Recognition of a WY-domain protein by a helical minibinder

The surface covered by the binder is mostly one face of a target helix, where polar side chains give way to aromatic and aliphatic ones, together with a neighbouring loop and the start of another helix. The target is a bacterial protein annotated as containing an RXLR phytopathogen effector WY domain, and the binder is a 64-residue minibinder with three helices. All structures and binding changes described here come from computation, not from laboratory measurement.

Target sequence: MTTQTFIKKRPYLCWYVKDLSKLSDKSVLEHTLNYGTMSDVQSLIKLLGMNKSSKLFASLAKAKRQNLRPQTKNYFKLYFAQYDKRSK

Starting binder: SGNPWERFAVGGVEDERDAKFQLELLREARRTSTDPRSRREYAEAIDAVQAKLAELRRERRRRQ

Here is the predicted structure of the unmutated complex.
Amino acid sequence: MTTQTFIKKRPYLCWYVKDLSKLSDKSVLEHTLNYGTMSDVQSLIKLLGMNKSSKLFASLAKAKRQNLRPQTKNYFKLYFAQYDKRSK
Amino acid sequence: SGNPWERFAVGGVEDERDAKFQLELLREARRTSTDPRSRREYAEAIDAVQAKLAELRRERRRRQ
């Protein structure tokens, strides 16, 4: 399954996007973090893999023009920090 | 007040293990946050996950 297929099945994440095939993995993650449930996020992480998801999140959290809510950034910073520790 | 963060947090909770994991992270997130609005929204999410955990525990007990 691709990330485009993942988000296509979940129109509530991207209802205004006309061409879903143009969304990058980072953009799919950003939409999912903003509009999805934790279950949606966990499904996407399973698809992308934990390492890639963590790197994409770090890139999103660093950007000044991202749309992530402060609570979302803080929660997932802690979330990925726990998994980084465990995977070592 | 419509706290979308609350719905996000509960939507990933399917069993008691999920609820306990969410509570651990939400409590840490609240503890490290200094913004009063963020702290309030985390507290609301914690309350919602606690209610879900209680529901899951009642269902387990009903199965006896």
């Amino acid at each position: 399954m691709t990330t485009q297929t993942f988000i296509k099945k979940r129109p509530y994440l991207c209802w205004y996007v006309k061409d879903l095939s143009k969304l990058s993995d980072k953009s799919v993650l950003e939409h999912t973090l903003n509009y999805g449930t934790m279950s949606d996020v966990q499904s996407l992480i399973k698809l992308l893999g934990m390492n890639k998801s963590s790197k994409l999140f770090a890139s999103l959290a660093k950007a000044k023009r991202q749309n992530l809510r402060p609570q979302t950034k803080n929660y997932f910073k802690l979330y990925f920090a726990q998994y980084d520790k465990r995977s070592k | 007040s419509g706290n979308p963060w609350e719905r996000f947090a509960v939507g990933g909770v399917e069993d008691e293990r999920d609820a306990k994991f969410q509570l651990e992270l939400l409590r840490e997130a609240r503890r490290t946050s200094t913004d009063p609005r963020s702290r309030r929204e985390y507290a609301e999410a914690i309350d919602a996950v606690q209610a879900k955990l209680a529901e899951l525990r009642r269902e387990r007990r009903r199965r006896q």

At the start, binder helix 1 lies against target T37, M38, Q71, T72, Y75 and F76. Helix 2 follows target N74, Y75, L78, Y79 and Q82, and helix 3 meets target Q71 and N74. Each round makes substitutions in the parent, the best binder so far, and is compared with it.

Round 1 combines W5M in helix 1 with S38E in helix 3. Binder W5 packs on target Q71, T72 and Y75, and binder S38 on Q71. Predicted binding is improved, and the variant becomes the parent. The methionine keeps target Q71 and Y75, the glutamate rests on Q71, and binder E41 gains a salt bridge to target R69. A flexible side chain may fit beside Q71 more easily than a rigid indole, although this round cannot separate the two substitutions.

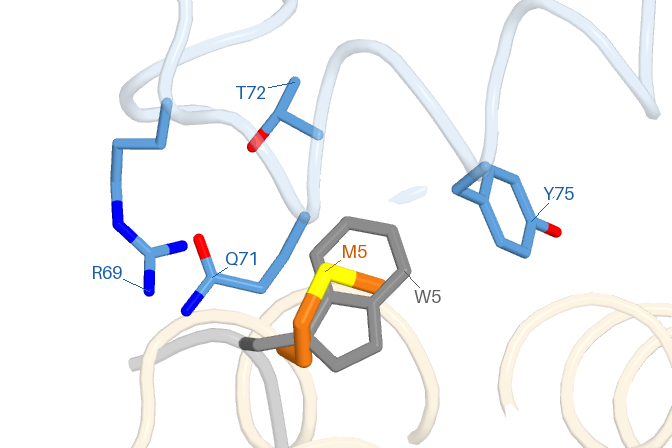
W5M with target R69, Q71, T72 and Y75; in the close-ups the old side chain is gray, the new one orange and target residues blue. The close-ups each come from a single predicted structure, whose polar contacts are dashed; some don't hold up in repeat predictions, and the text doesn't count them.

Round 2 makes F8Y in helix 1, where the phenylalanine packs on target T37, M38, Y75 and F76 and shares a backbone hydrogen bond with M38. The substitution is predicted to be strongly deleterious. The tyrosine hydrogen-bonds to the backbone of target L33 and lies on T72, Y75 and F76, but leaves T37 and M38. Accommodating the hydroxyl apparently costs the original fit, including the backbone bond.

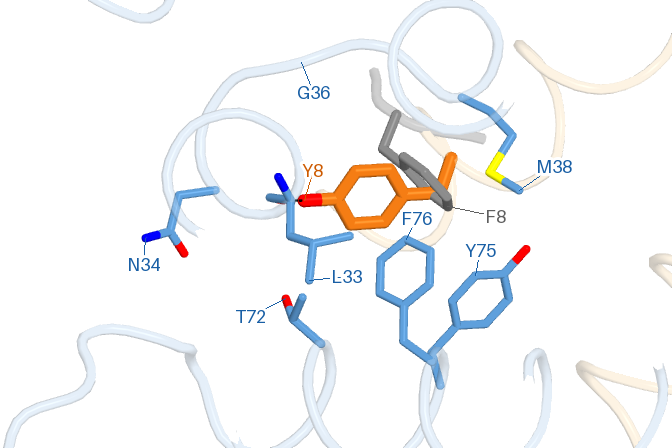
F8Y with target L33, M38, T72, Y75 and F76.

Round 3 pairs E38A with Y42W in helix 3. Both parent residues touch target Q71, and binder Y42 also hydrogen-bonds to the Q71 backbone and to target N74. The variant ranks lower. Both replacements still touch Q71 and the tryptophan reaches target Y75, but the tyrosine's hydrogen bonds are gone, as is the salt bridge from binder E41. Lost polar contacts are a plausible cause, though either substitution could be responsible.

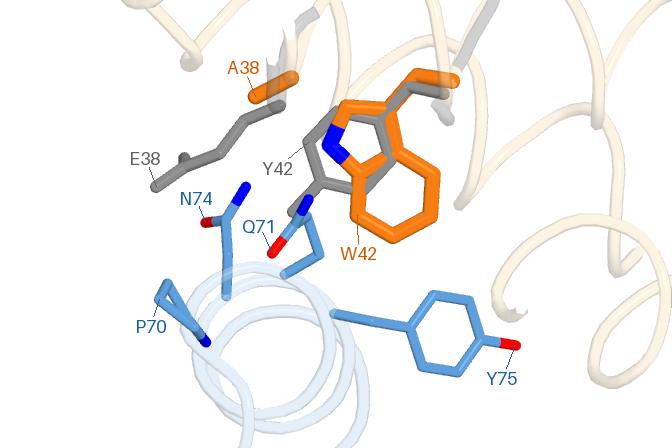
Y42W and E38A with target P70, Q71, N74 and Y75.

Round 4 introduces F8L and L26F. Binder F8 occupies the site beside target M38, and L26, in helix 2, leans on target Y75. Predicted binding is essentially unchanged, and the parent stays. Both new residues keep their predecessors' partners, while hydrogen bonds from binder Q22 and A29 disappear. Position 8 seems not to require a ring, although opposing effects could be cancelling.

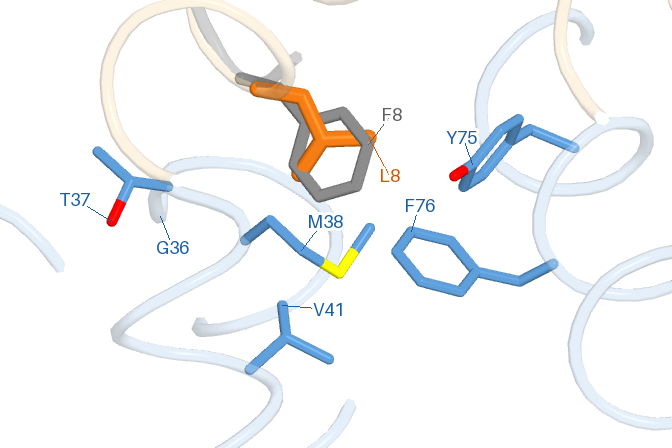
F8L with target T37, M38, Y75 and F76.

In round 5, E28A replaces a helix 2 glutamate that packs on target L78. The substitution is predicted to be beneficial and is carried forward. The alanine only grazes L78, so added contact is not the explanation. A carboxylate held against a leucine probably sheds water without gaining a polar partner, and alanine also favors a helix.

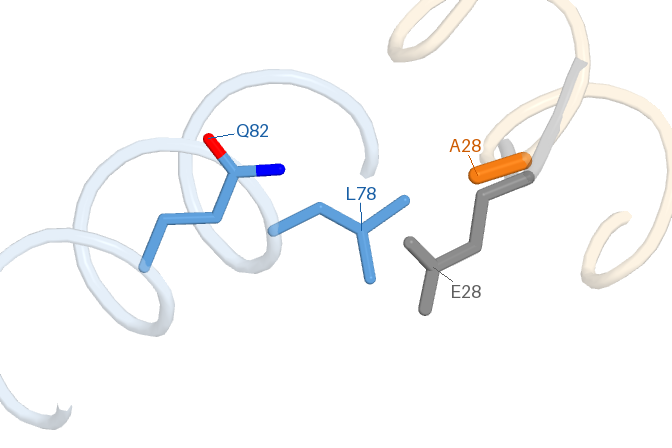
E28A with target L78 and Q82.

Round 6 tests L26Y, at the binder leucine resting on target Y75. Predicted affinity is much lower, and no reliable bound arrangement emerges. Since phenylalanine appears tolerable here in round 4, albeit alongside F8L, the hydroxyl is a likelier problem than the ring.

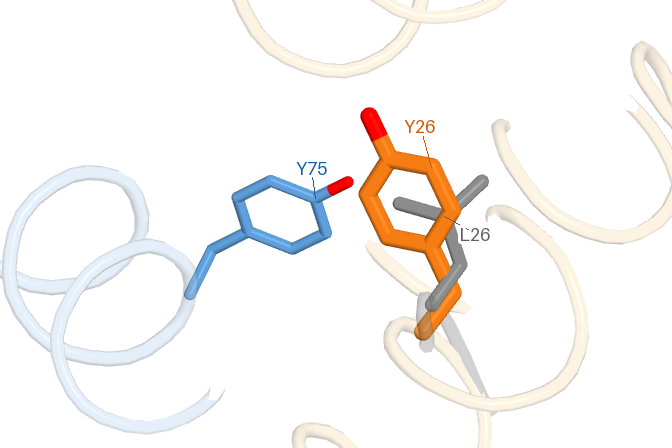
L26Y with target Y75.

Round 7 joins L25F with E38V. Binder L25, in helix 2, packs on target Y75, L78 and Y79, and binder E38 on target Q71. The pair is predicted to be very harmful. The phenylalanine keeps the leucine's partners and adds target Q82, while the valine still touches Q71, so the contacts do not explain the loss. Crowding at position 25 and valine's poor helix propensity are both possibilities.

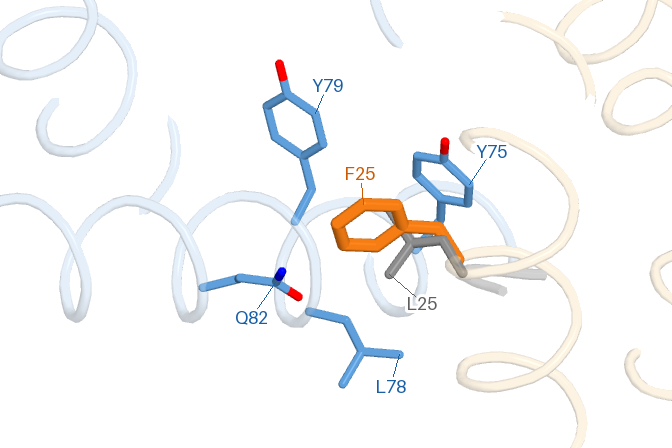
L25F with target Y75, L78, Y79 and Q82.

Round 8 makes P4L near the start of helix 1, where the proline lies against target R69. Predicted binding is reduced. The leucine contacts target T72 and F76 instead. Proline suits the first turn of a helix, and its compact ring may position this end of the binder better than a longer side chain does.

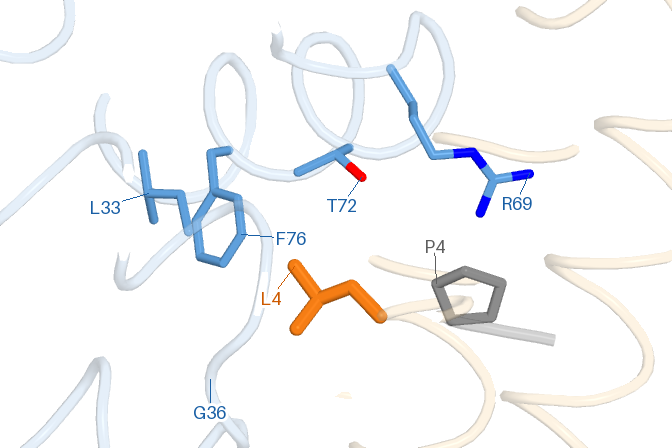
P4L with target R69, T72 and F76.

In round 9, E41Q neutralizes the helix 3 glutamate that pairs with target R69 and both packs on and hydrogen-bonds to target Q71. The substitution is predicted to be neutral and is not kept. The glutamine retains the hydrogen bond but cannot form the salt bridge, which suggests that this ion pair contributes little.

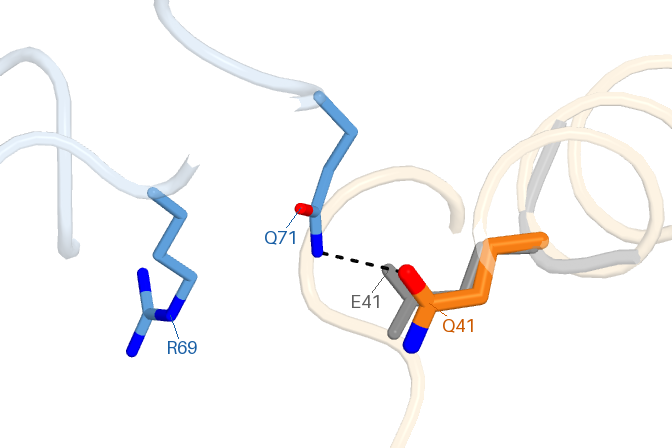
E41Q with target R69 and Q71.

Round 10 makes M5W, restoring the starting residue where methionine packs on target Q71 and Y75. The variant ranks far lower. The tryptophan regains target T72, but binder E41 loses its salt bridge and its packing on Q71. Given round 9, those losses are more likely symptoms of a poor fit than the cause. This isolated reversal supports methionine as a contributor to the gain in round 1.

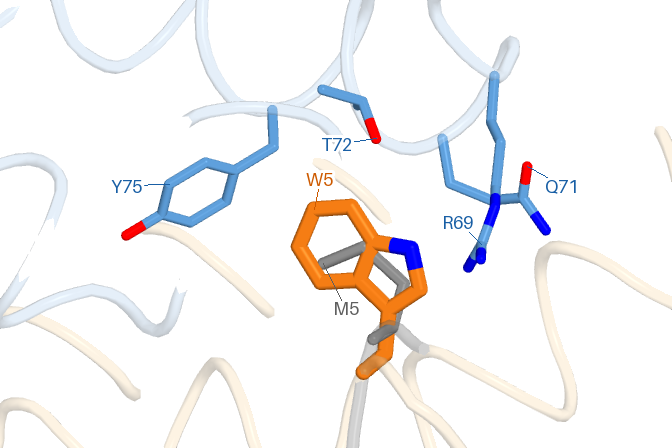
M5W with target R69, Q71, T72 and Y75.

Round 11 combines M5N and G12Y in helix 1. Binder M5 lies on target Q71 and Y75, and G12 just brushes target T37, M38 and S39. Predicted binding is sharply reduced, and the binder's placement becomes uncertain. Asparagine offers little nonpolar surface, and tyrosine may not fit where glycine does; either could account for the result.

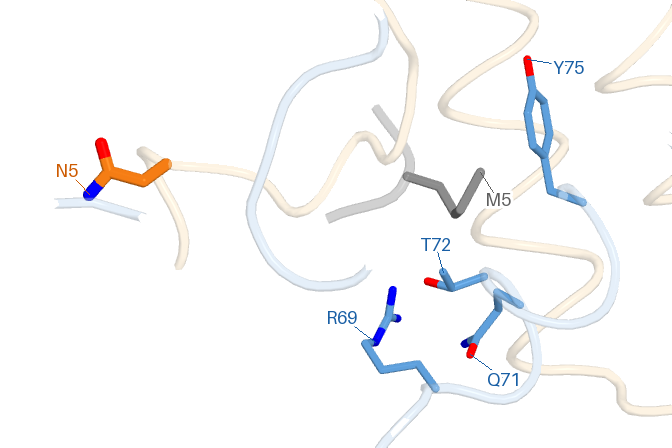
M5N, laid onto the parent's pose, with target R69, Q71, T72 and Y75.

Round 12 pairs M5T with G11H, replacing the same methionine and a helix 1 glycine in light contact with target T37 and S39. The combination is predicted to be strongly deleterious, with no dependable model of the complex. Threonine may be too short to reach target Y75, or histidine may crowd the surface around T37.

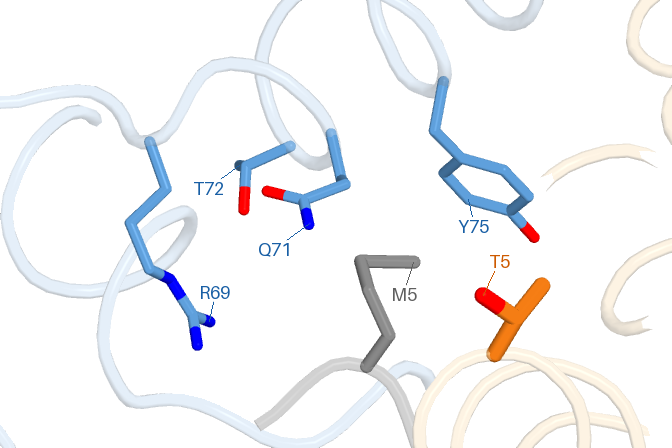
M5T with target R69, Q71, T72 and Y75.

Round 13 makes M5A alone, trimming the side chain that spans target Q71 and Y75. Predicted affinity is far lower, and again the binder has no well-defined placement. Shortening this residue is thus enough for a large loss, so the two preceding rounds say little about the glycines. Position 5 appears to need reach without the bulk of tryptophan.

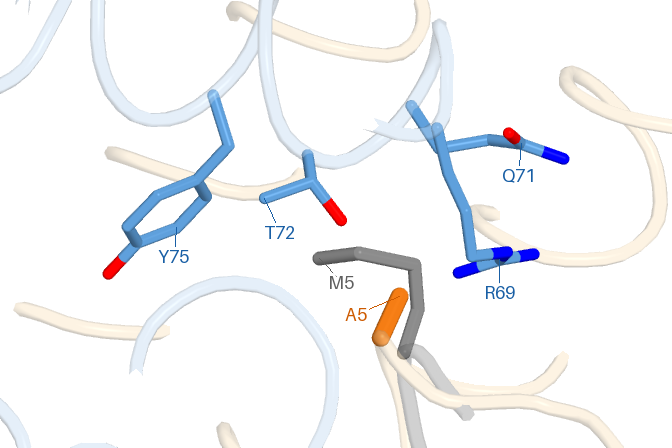
M5A, laid onto the parent's pose, with target R69, Q71, T72 and Y75.

In round 14, A28M lengthens the binder residue that grazes target L78. The substitution is predicted to be harmless but no help, and alanine stays. The methionine does pack on L78. That both nonpolar residues serve equally suggests that the gain in round 5 comes mainly from removing the carboxylate.

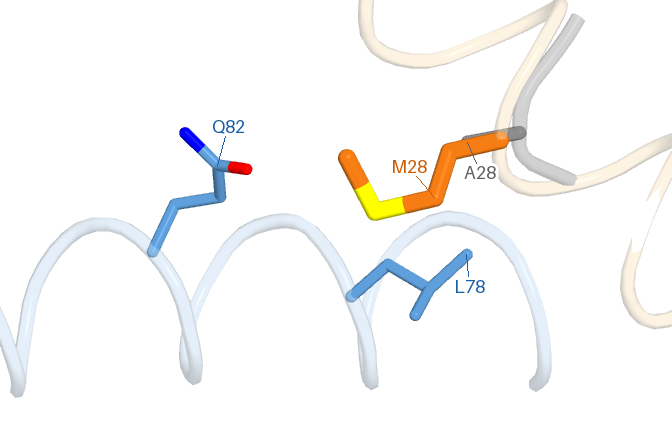
A28M with target L78 and Q82.

Round 15 introduces Q22D and A29I in helix 2. Binder Q22 hydrogen-bonds to target Y75, and the backbone of A29 to target N74. The variant ranks much lower and cannot be placed reliably. Because round 4 loses both bonds without penalty, the likelier causes are a new charge beside Y75 or a branched side chain crowding N74.

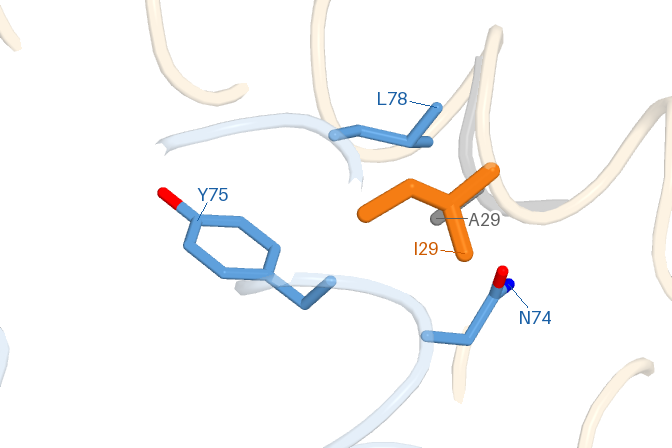
A29I, laid onto the parent's pose, with target N74, Y75 and L78.

Round 16 combines R7E with Y42Q. Binder R7, in helix 1, makes only glancing contact with target N34, Y35 and T37, while Y42 engages target Q71 and N74. The pair is predicted to be highly deleterious, and the bound geometry is left uncertain. Glutamine probably cannot reproduce the tyrosine's packing and hydrogen bonds together, but the charge reversal may also contribute.

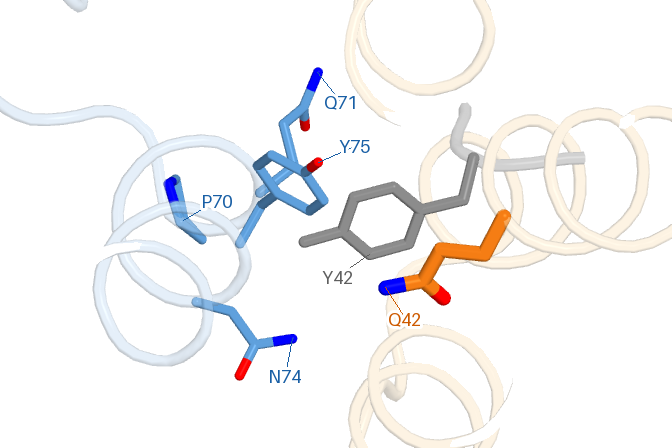
Y42Q with target P70, Q71, N74 and Y75.

Round 17 makes F8M and E14H. Binder F8 packs on target T37, M38, Y75 and F76, whereas E14, in the loop after helix 1, has no persistent partner. Predicted binding is improved, and both substitutions are kept. The methionine gives up F76 but preserves the other contacts, including the backbone bond to M38. The histidine and the backbone of binder G11 both hydrogen-bond to target S39. The binder may now sit more closely against this edge, though neither substitution can be credited alone.

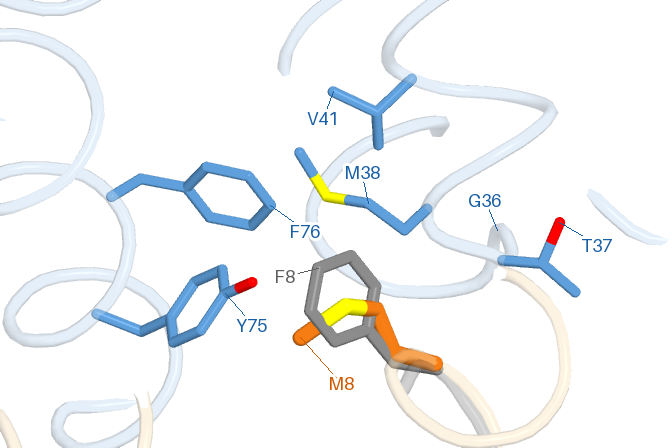
F8M with target T37, M38, Y75 and F76.

This variant is the best overall. It carries W5M, F8M, E14H, E28A and S38E, ranks far higher than the starting binder, and has a confidently predicted interface.

Final binder: SGNPMERMAVGGVHDERDAKFQLELLRAARRTSTDPRERREYAEAIDAVQAKLAELRRERRRRQ

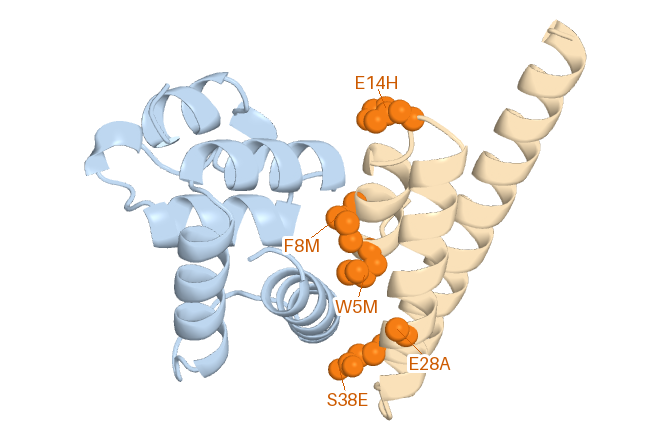
The final complex, with the target in pale blue, the binder in pale orange and side chains that differ from the start as orange spheres.

The predictions favor a binder that surrounds target Y75 with well-fitted nonpolar side chains. Methionine is preferred at binder position 5, spanning target Q71 and Y75, and both tryptophan and alanine fare much worse. Position 8 suits a hydrophobic residue that preserves the backbone bond to target M38, and the best design combines methionine there with binder H14 reaching target S39. Binder F21, L25 and L26 cover the stretch from target Y75 to Y83, with an uncharged, nonpolar residue favored at position 28 beside target L78.

At the polar end, the predictions favor keeping binder P4 against target R69 and binder Y42 against target Q71 and N74, although Y42 is only ever replaced alongside another residue. Position 41 accepts glutamate or glutamine, and the separate value of binder E38 remains unresolved. They disfavor tyrosine at positions 8 and 26, glutamate at 28, and added bulk whose only merit is touching more of the target.